# Designing a Helical Minibinder Against a Tetratricopeptide Repeat Protein

The target was a tetratricopeptide repeat protein from Alphaproteobacteria, or possibly one domain of it.

Target sequence: MTADLVPVQTEAPRFEDIVETYLARDYIKAGKFAESLVHEAGAIQGFLLSLIGLCRSGNARRAQQLAEIASRRLRPNDPWSADLVELAVGWQKVDALLSEELNGTAHCQILFYGAVAAVNGGDKANARDLLRQAIDLDAPCLELYLAQRESAHLESEDG

Its site combined helix residues, including Phe15, Glu16, Val19, Glu20, Leu142 and Tyr145, with loop residues such as Gly42, Ala43, Asp78 and Pro140. The binder, an 81-residue minibinder, met this surface mainly through its third helix.

Starting binder: MDAKEAIIIIKKIFRKSKEGEVSPEDIKILREALEELKRLASSLDKIEYYAALSALQQYSRNTPNDELKEIFDEAVEEIAS

The predicted pose of the binder on its target:
Amino acid sequence: MTADLVPVQTEAPRFEDIVETYLARDYIKAGKFAESLVHEAGAIQGFLLSLIGLCRSGNARRAQQLAEIASRRLRPNDPWSADLVELAVGWQKVDALLSEELNGTAHCQILFYGAVAAVNGGDKANARDLLRQAIDLDAPCLELYLAQRESAHLESEDG
Amino acid sequence: MDAKEAIIIIKKIFRKSKEGEVSPEDIKILREALEELKRLASSLDKIEYYAALSALQQYSRNTPNDELKEIFDEAVEEIAS
Repeated sequence: MTADLVPVQTEAPRFEDIVETYLARDYIKAGKFAESLVHEAGAIQGFLLSLIGLCRSGNARRAQQLAEIASRRLRPNDPWSADLVELAVGWQKVDALLSEELNGTAHCQILFYGAVAAVNGGDKANARDLLRQAIDLDAPCLELYLAQRESAHLESEDG
Repeated sequence: MDAKEAIIIIKKIFRKSKEGEVSPEDIKILREALEELKRLASSLDKIEYYAALSALQQYSRNTPNDELKEIFDEAVEEIAS
């Protein structure tokens, strides 16, 4: 009872821990980070991976609630991060965000988070195609590494 | 210096750029730390490597200092090459 009165989640988790948890496919644990990250100003990828964790652990409604909070907070001064948040939960479309003016990292990010939303929506064929495109960009970003791992996982499922 | 020490220095100067002016000495220290991080990049595991690149890209996007934006962008390019 008294443990409930101590703020357990006042400290944000380390970025590397979030990535490692996500790559281990521990989506319940990855999803639990979302509550502590929704108001953080740090690298958005930690929050994005935690949202995906919620979607993949049966907590998609909570993921959408947190995505709305974060997107509203981000949009005025960081519309790019807001777009990625909305993409990850399926509110934005890859085609709506792609443009010829994007650098490789930005392009890779759109493709990866769009692919994850496609997996979560049951469209694995589209997800595989988007991941292939992300990998082919070979941009030096976290999402390249994540795309390689996601693609390998989908291949191992034969499906 | 080691990669952990370099990362701490880089983050400190990024935070200073958001809260006040960055001195020429700060820029010299930043460039030295980034050169060390570049030299040590091959010794990082993959998660550490991409965490470092993601941090530098975030710093470039979020610093109000145009000179630092260019320094961070150059560092990402050099480390990833």

All structures and binding changes here were predicted by computer, and none was observed in an experiment. Each mutant was made from, and compared with, the best design up to that point, called the template. Replacements always refer to the binder.

## 1. N62L

Asn62, on the binder's third helix, had no consistent contact with the target. With N62L, predicted affinity increased, and this mutant became the template. The leucine rested against the target's Asp78, and binder Tyr50 also reached target Pro140. A more hydrophobic side chain probably helped by burying extra surface at the edge of the site.

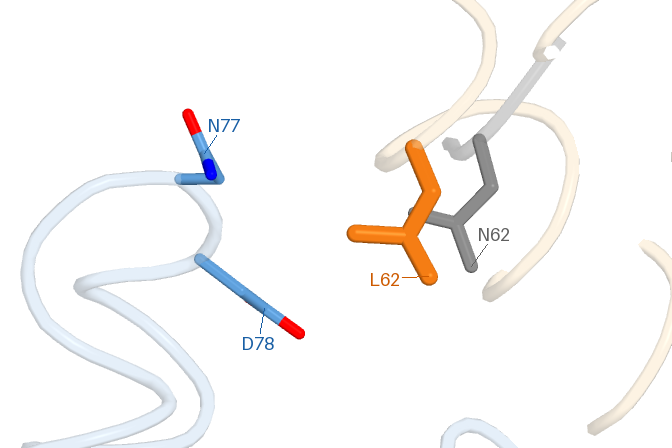
N62L near the target's Asn77 and Asp78, with the old side chain in gray, the new one in orange and target residues in blue. Throughout, dashed lines are the polar contacts of just the one model drawn; a bond that most other predictions lack is treated as absent in the text.

## 2. Y50W, S54F and Q57L

Tyr50 lay against the target's Pro140, Cys141, Leu142 and Tyr145, while Ser54 and Gln57 hydrogen-bonded to target Gln45 and Thr105, respectively. Replacing all three caused a large predicted loss. The binder could no longer be placed reliably, so any explanation is tentative: two bulkier rings may have crowded the interface just as its polar partners were removed.

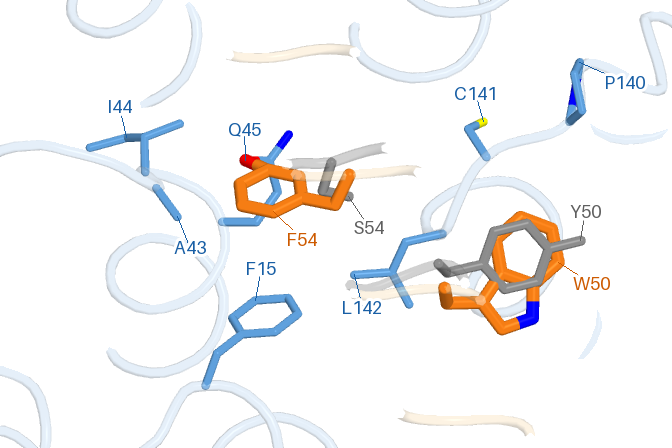
Y50W and S54F, with the target's Phe15, Gln45, Pro140 and Leu142.

## 3. S43G, I47T and Q57R

Ser43 had no lasting target contact, Ile47 touched the target's Glu16, Val19 and Glu20, and Gln57 bonded to its Thr105. This mutant came out behind in the prediction. Thr47 kept the same neighbors, and Arg57 moved its hydrogen bond to the backbone of target Pro140, which binder Leu53 stopped touching. That rearrangement may have been costly, but no single replacement could be blamed.

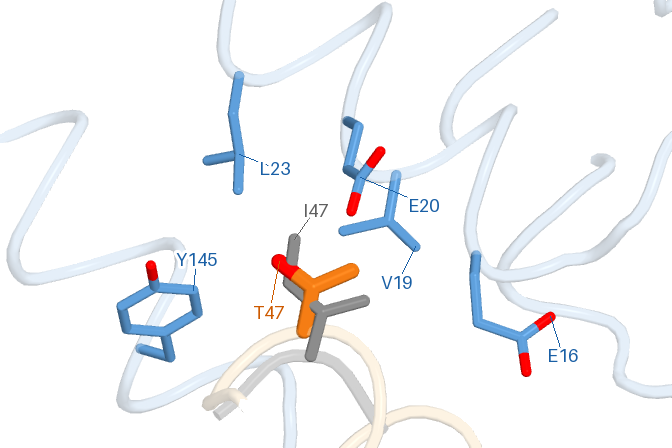
I47T among the target's Glu16, Val19, Glu20 and Leu23.

## 4. R61E

Arg61 formed a salt bridge with the target's Asp78 and leaned on its Trp80. Predicted affinity fell sharply with R61E, and no trustworthy binding arrangement emerged. Reversing the charge presumably turned attraction to the aspartate into repulsion.

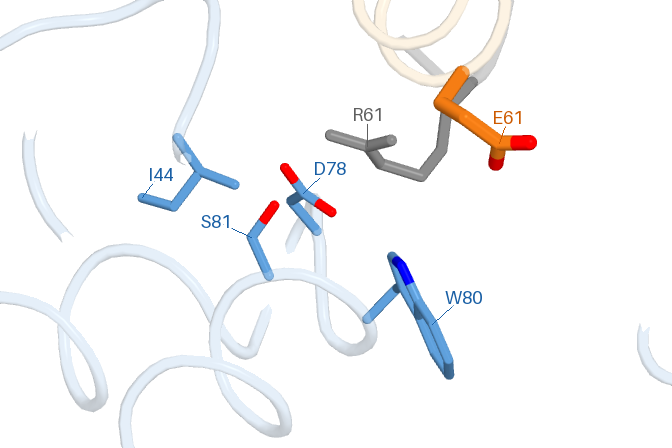
R61E beside the target's Asp78, Trp80 and Ser81.

## 5. K18Y, K46F and A80L

Lys18 made no regular contact, Lys46 lay along the target's Tyr145, and Ala80, on the fourth helix, touched target Pro140. Together, the replacements were expected to reduce affinity greatly. The position of the binder became uncertain, leaving no contacts to show which was responsible.

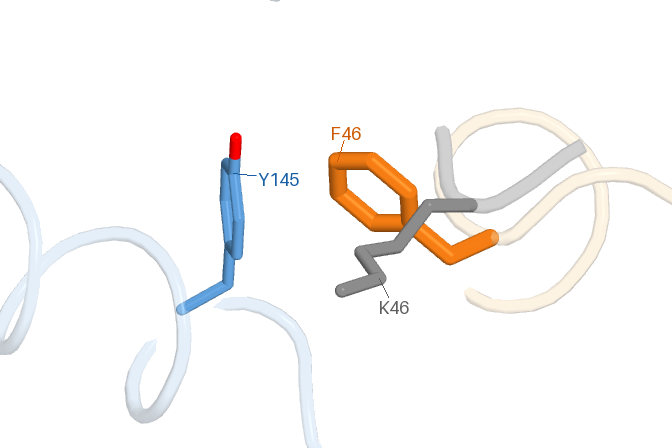
K46F next to the target's Tyr145.

## 6. K18L, K46S and L62I

This mutant again changed the unengaged Lys18 and the Lys46 beside target Tyr145, along with Leu62, the neighbor of target Asp78. The modelled interface deteriorated. Ser46 and Ile62 retained those partners, and Leu18 found none. A shorter side chain at 46 or different branching at 62 might have fitted less snugly, though the contacts did not settle it.

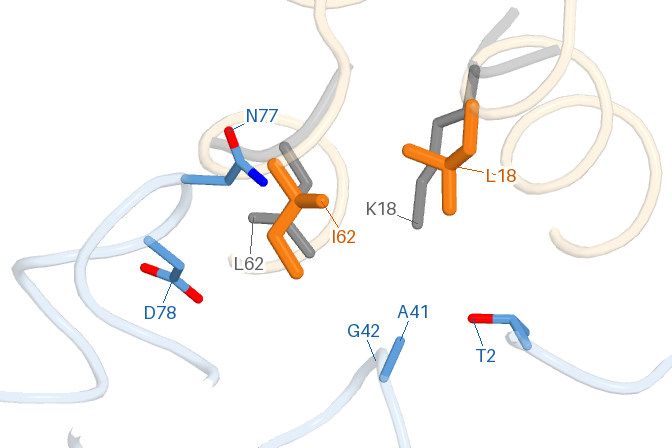
L62I and K18L, with the target's Thr2, Gly42, Asn77 and Asp78.

## 7. Y50W

Here Tyr50, which spanned the target's Pro140, Cys141, Leu142 and Tyr145, was replaced alone. The result was a predicted loss. Tryptophan lost touch with Tyr145 while keeping the others, suggesting that ring shape mattered more than size. The loss was milder than in mutant 2, so S54F, Q57L or both probably added to the damage there.

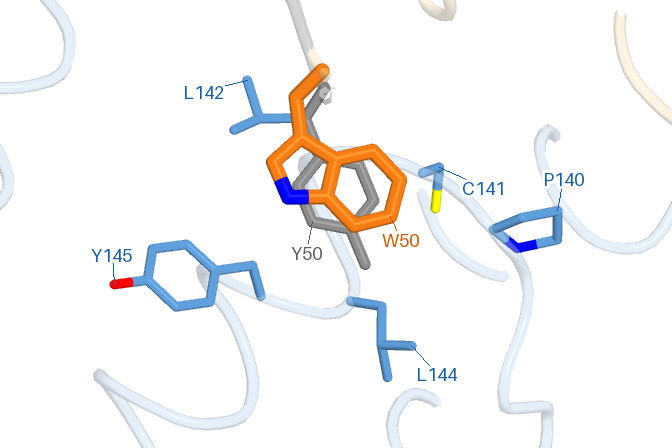
Y50W against the target's Pro140, Cys141, Leu142 and Tyr145.

## 8. R61H

Histidine took the place of Arg61, the partner of the target's Asp78 and Trp80. This mutant came out far behind in the prediction. His61 still touched Trp80, but a hydrogen bond to Asp78 replaced the salt bridge, and binder Tyr50 slipped off target Pro140. Histidine is short and mostly neutral, so both replacements at 61 pointed to a need for a long, positive side chain.

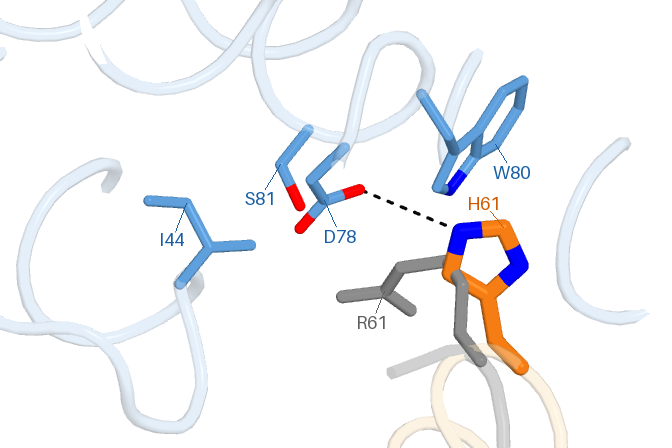
R61H near the target's Ile44, Asp78 and Trp80.

## 9. A51V and S54A

Ala51 touched the target's Phe15, and Ser54 hydrogen-bonded to its Gln45. The pair of replacements brought a large predicted gain and was carried into the next template.

Val51 reached the target's Phe15 and Glu16, while Ala54 settled against Phe15 and Leu142. Binder Gln58 gained a hydrogen bond to the backbone of target Ile44, although Tyr50 left target Pro140. Small nonpolar side chains likely suited this hydrophobic patch well enough to outweigh the lost serine bond, but their separate contributions remained unknown.

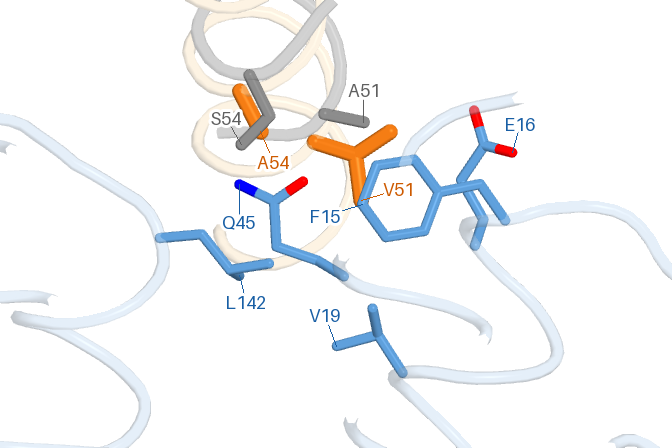
A51V and S54A, with the target's Phe15, Glu16, Gln45 and Leu142.

## 10. L53V and A80L

Leu53 and Ala80 both sat against the target's Pro140. When they were replaced, the modelled interface deteriorated badly. Leu80 stayed in contact, but Val53 only grazed the proline, and binder Gln57 lost the hydrogen bond it had by then made to that residue's backbone. Shrinking one side chain while enlarging the other may have spoiled the fit. A80L also appeared in mutant 5, making it suspect, though it was never tested alone.

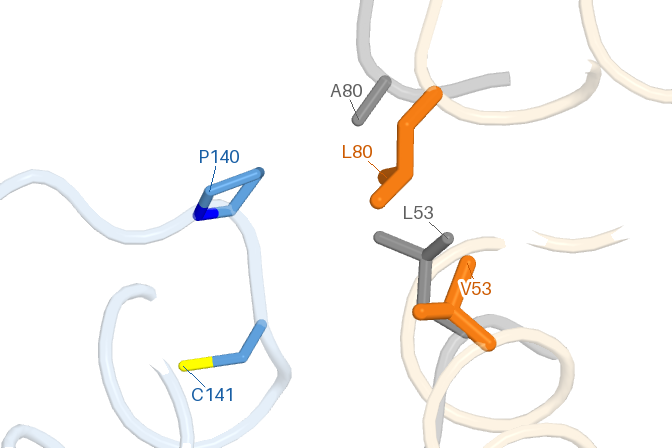
L53V and A80L around the target's Pro140 and Cys141.

## 11. K4Y, K38V and A55T

Lys4, Lys38 and Ala55, on the first, second and third helices, all lacked a stable target contact. Their replacement was expected to enhance affinity, and this mutant took over as the template. Tyr4 lay against the target's Arg14, Thr55 brushed its Phe15, and Val38 made no contact. An aromatic ring is a plausible partner for arginine, and removing a nearby lysine might ease repulsion, but the gain belonged to the three together.

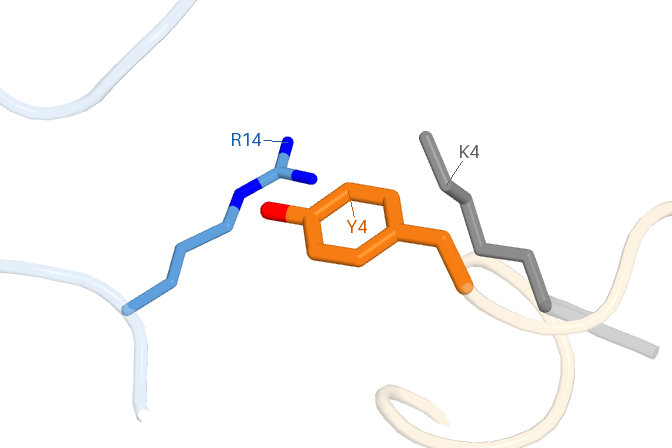
K4Y beside the target's Arg14.

## 12. D45K

Asp45, in the loop before the third helix, had no persistent target partner. D45K left predicted affinity essentially unchanged, and the template stayed. Lysine found no partner either, which probably explained why the charge reversal mattered so little.

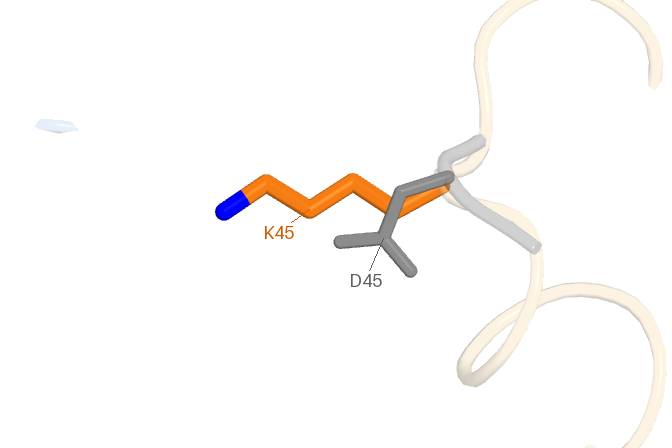
D45K, with no target residue near enough to be shown.

## 13. V51N

In the template, Val51 nestled among the target's Phe15, Glu16 and Val19. Asparagine there produced a steep predicted loss. It kept Phe15 and hydrogen-bonded to Glu16, but lost Val19. Binder Ile47, Ala54 and Gln58 also parted from target Leu23, Leu142 and Ala43, respectively. The new bond apparently could not pay for burying a polar group and loosening the surrounding fit.

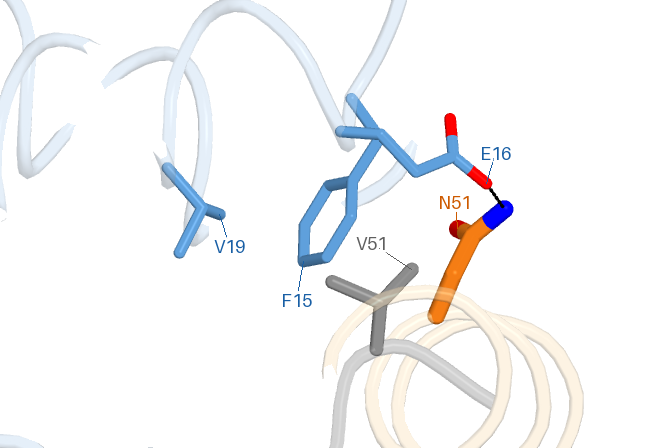
V51N among the target's Phe15, Glu16 and Val19.

## 14. I13V, S42P and I47T

Ile13 and Ser42 did not engage the target, whereas Ile47 touched its Glu16, Val19, Glu20 and Leu23. The mutant came out about level in the prediction and was not kept. Thr47 gave up Leu23 for a hydrogen bond to Glu20, perhaps an even trade, while binder Asp45 drew near that like-charged glutamate. This tolerance hinted that S43G or Q57R lay behind the loss in mutant 3, although the template had differed.

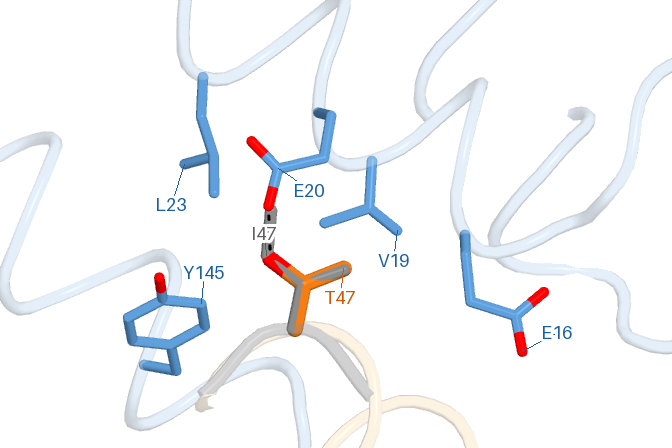
I47T with the target's Val19, Glu20 and Leu23.

## 15. I47T and E48L

Ile47, with its contacts from target Glu16 to Leu23, was now replaced alongside Glu48, which had no steady partner. The modelled interface was neither clearly better nor worse, so the template remained. Thr47 repeated its trade of Leu23 for a bond to Glu20, with binder Asp45 again close by. Leu48 and Tyr4 both touched target Glu16, but covering a charged edge residue seemed to offer little.

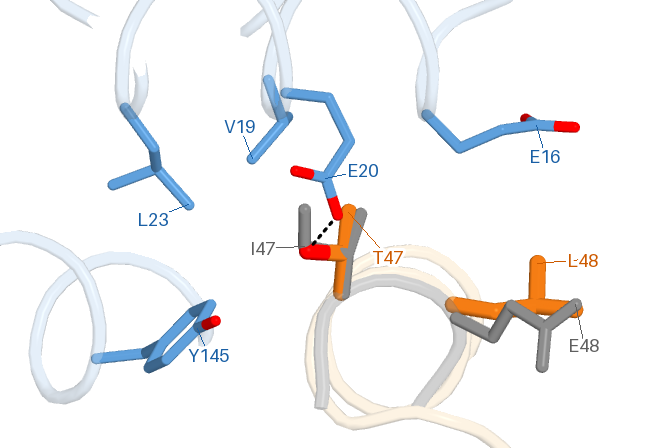
I47T and E48L near the target's Glu16, Val19, Glu20 and Leu23.

## 16. Y4W

Tyr4 rested on the target's Arg14. Predicted affinity held steady with Y4W, which was not adopted. Tryptophan made the same contact, suggesting that either ring could serve there.

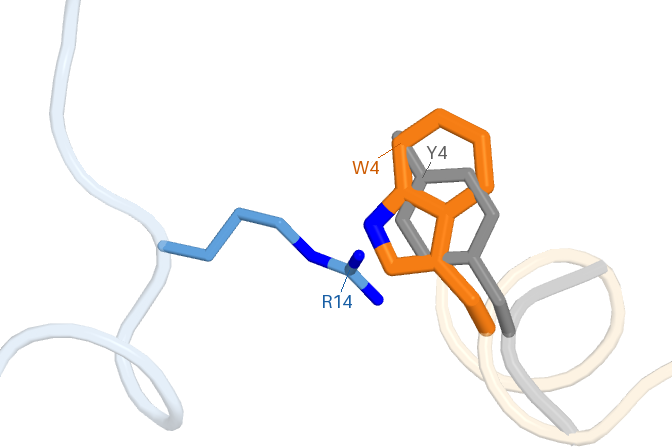
Y4W next to the target's Arg14.

## 17. E48L and E74K

Neither Glu48 nor Glu74, on the fourth helix, was in regular contact with the target. Replacing both gave no clear predicted gain or loss, and the template stood. Lys74 stayed unengaged, while Leu48 and Tyr4 again met target Glu16. As in mutant 15, these added contacts appeared to be worth little.

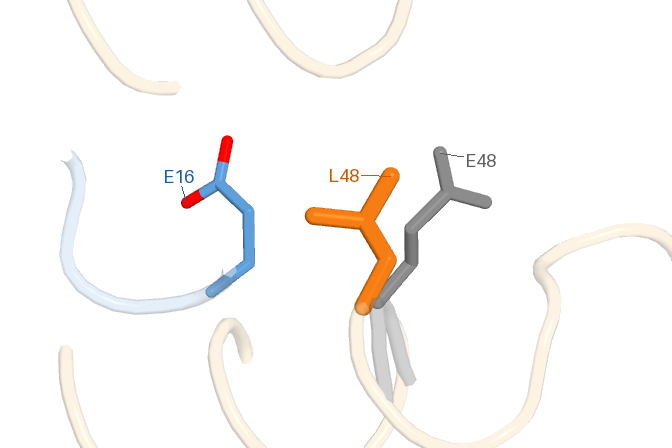
E48L beside the target's Glu16.

## 18. Y50R and V51I

Tyr50 covered the target's Cys141, Leu142 and Tyr145, and Val51 adjoined its Phe15, Glu16 and Val19. Predicted affinity dropped heavily for this mutant, and its placement on the target was unreliable. Arginine may have brought a charge onto a largely nonpolar surface, or isoleucine may have overfilled the valine's space.

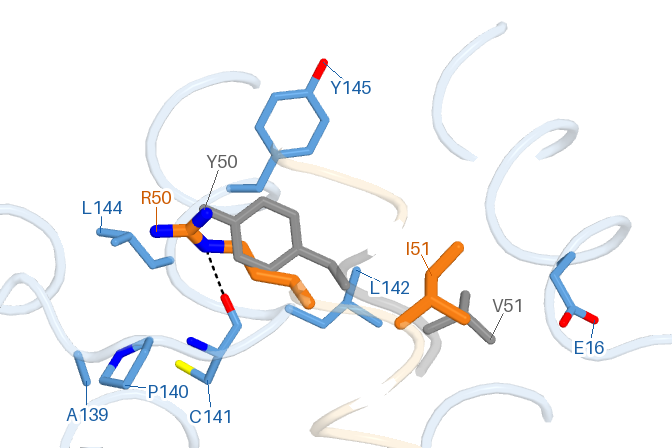
Y50R and V51I, with the target's Glu16, Cys141, Leu142 and Tyr145.

## 19. D45K, E48L and Q58N

Asp45 and Glu48 had no firm partners, while Gln58 bonded to the backbone of the target's Gly42 and Ile44 and touched Ala43. The prediction was close to a tie, leaving the template in place. The shorter Asn58 bonded to target Gln45 instead, and Leu48 skimmed target Glu16. Binder Tyr4 gained a hydrogen bond to that glutamate, while Arg61 lost one to target Ser81. These exchanges may have roughly cancelled.

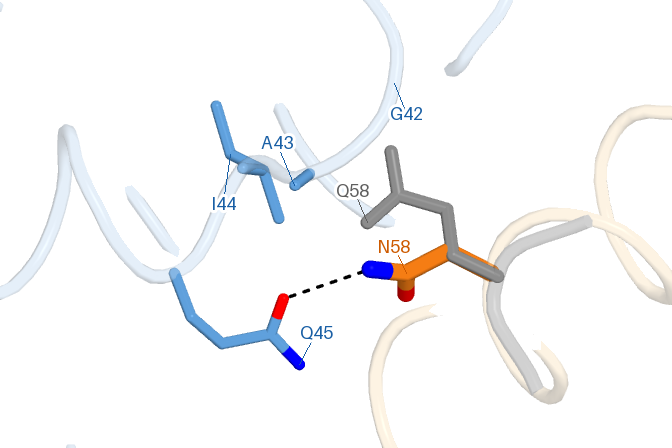
Q58N near the target's Gly42, Ala43, Ile44 and Gln45.

## What the target wanted

The best design was mutant 11, which carried K4Y, K38V, A51V, S54A, A55T and N62L. It came out far ahead of the start in the prediction, with a confidently modelled interface.

Final binder: MDAYEAIIIIKKIFRKSKEGEVSPEDIKILREALEELVRLASSLDKIEYYVALATLQQYSRLTPNDELKEIFDEAVEEIAS

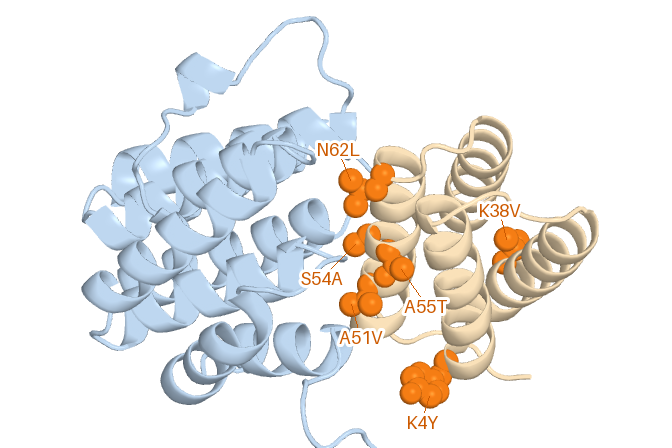
The final complex, with the target in pale blue, the binder in pale orange and side chains that differ from the start as orange spheres.

The predictions favored a closely fitted, nonpolar center on the binder's third helix: Val51 and Ala54 over the target's Phe15, Val19 and Leu142, and Tyr50 across its Cys141, Leu142 and Tyr145. They also favored a long, positive Arg61 paired with target Asp78, with a hydrophobic Leu62 alongside.

Around that center, the preferred design kept Leu53 and a small Ala80 against target Pro140, Lys46 along target Tyr145, and polar Gln57 and Gln58 within reach of the target's backbone, though none of these was tested alone. The edges looked more forgiving, accepting either tyrosine or tryptophan at 4, either charge at 45 and, in combinations, threonine at 47, leucine at 48 and asparagine at 58.

The predictions argued most clearly against losing the positive charge at 61, placing asparagine at 51 or enlarging Tyr50 to tryptophan. Bulky replacements at 54 and 80 and arginine at 50 also warranted caution, having appeared only in combinations with large predicted losses.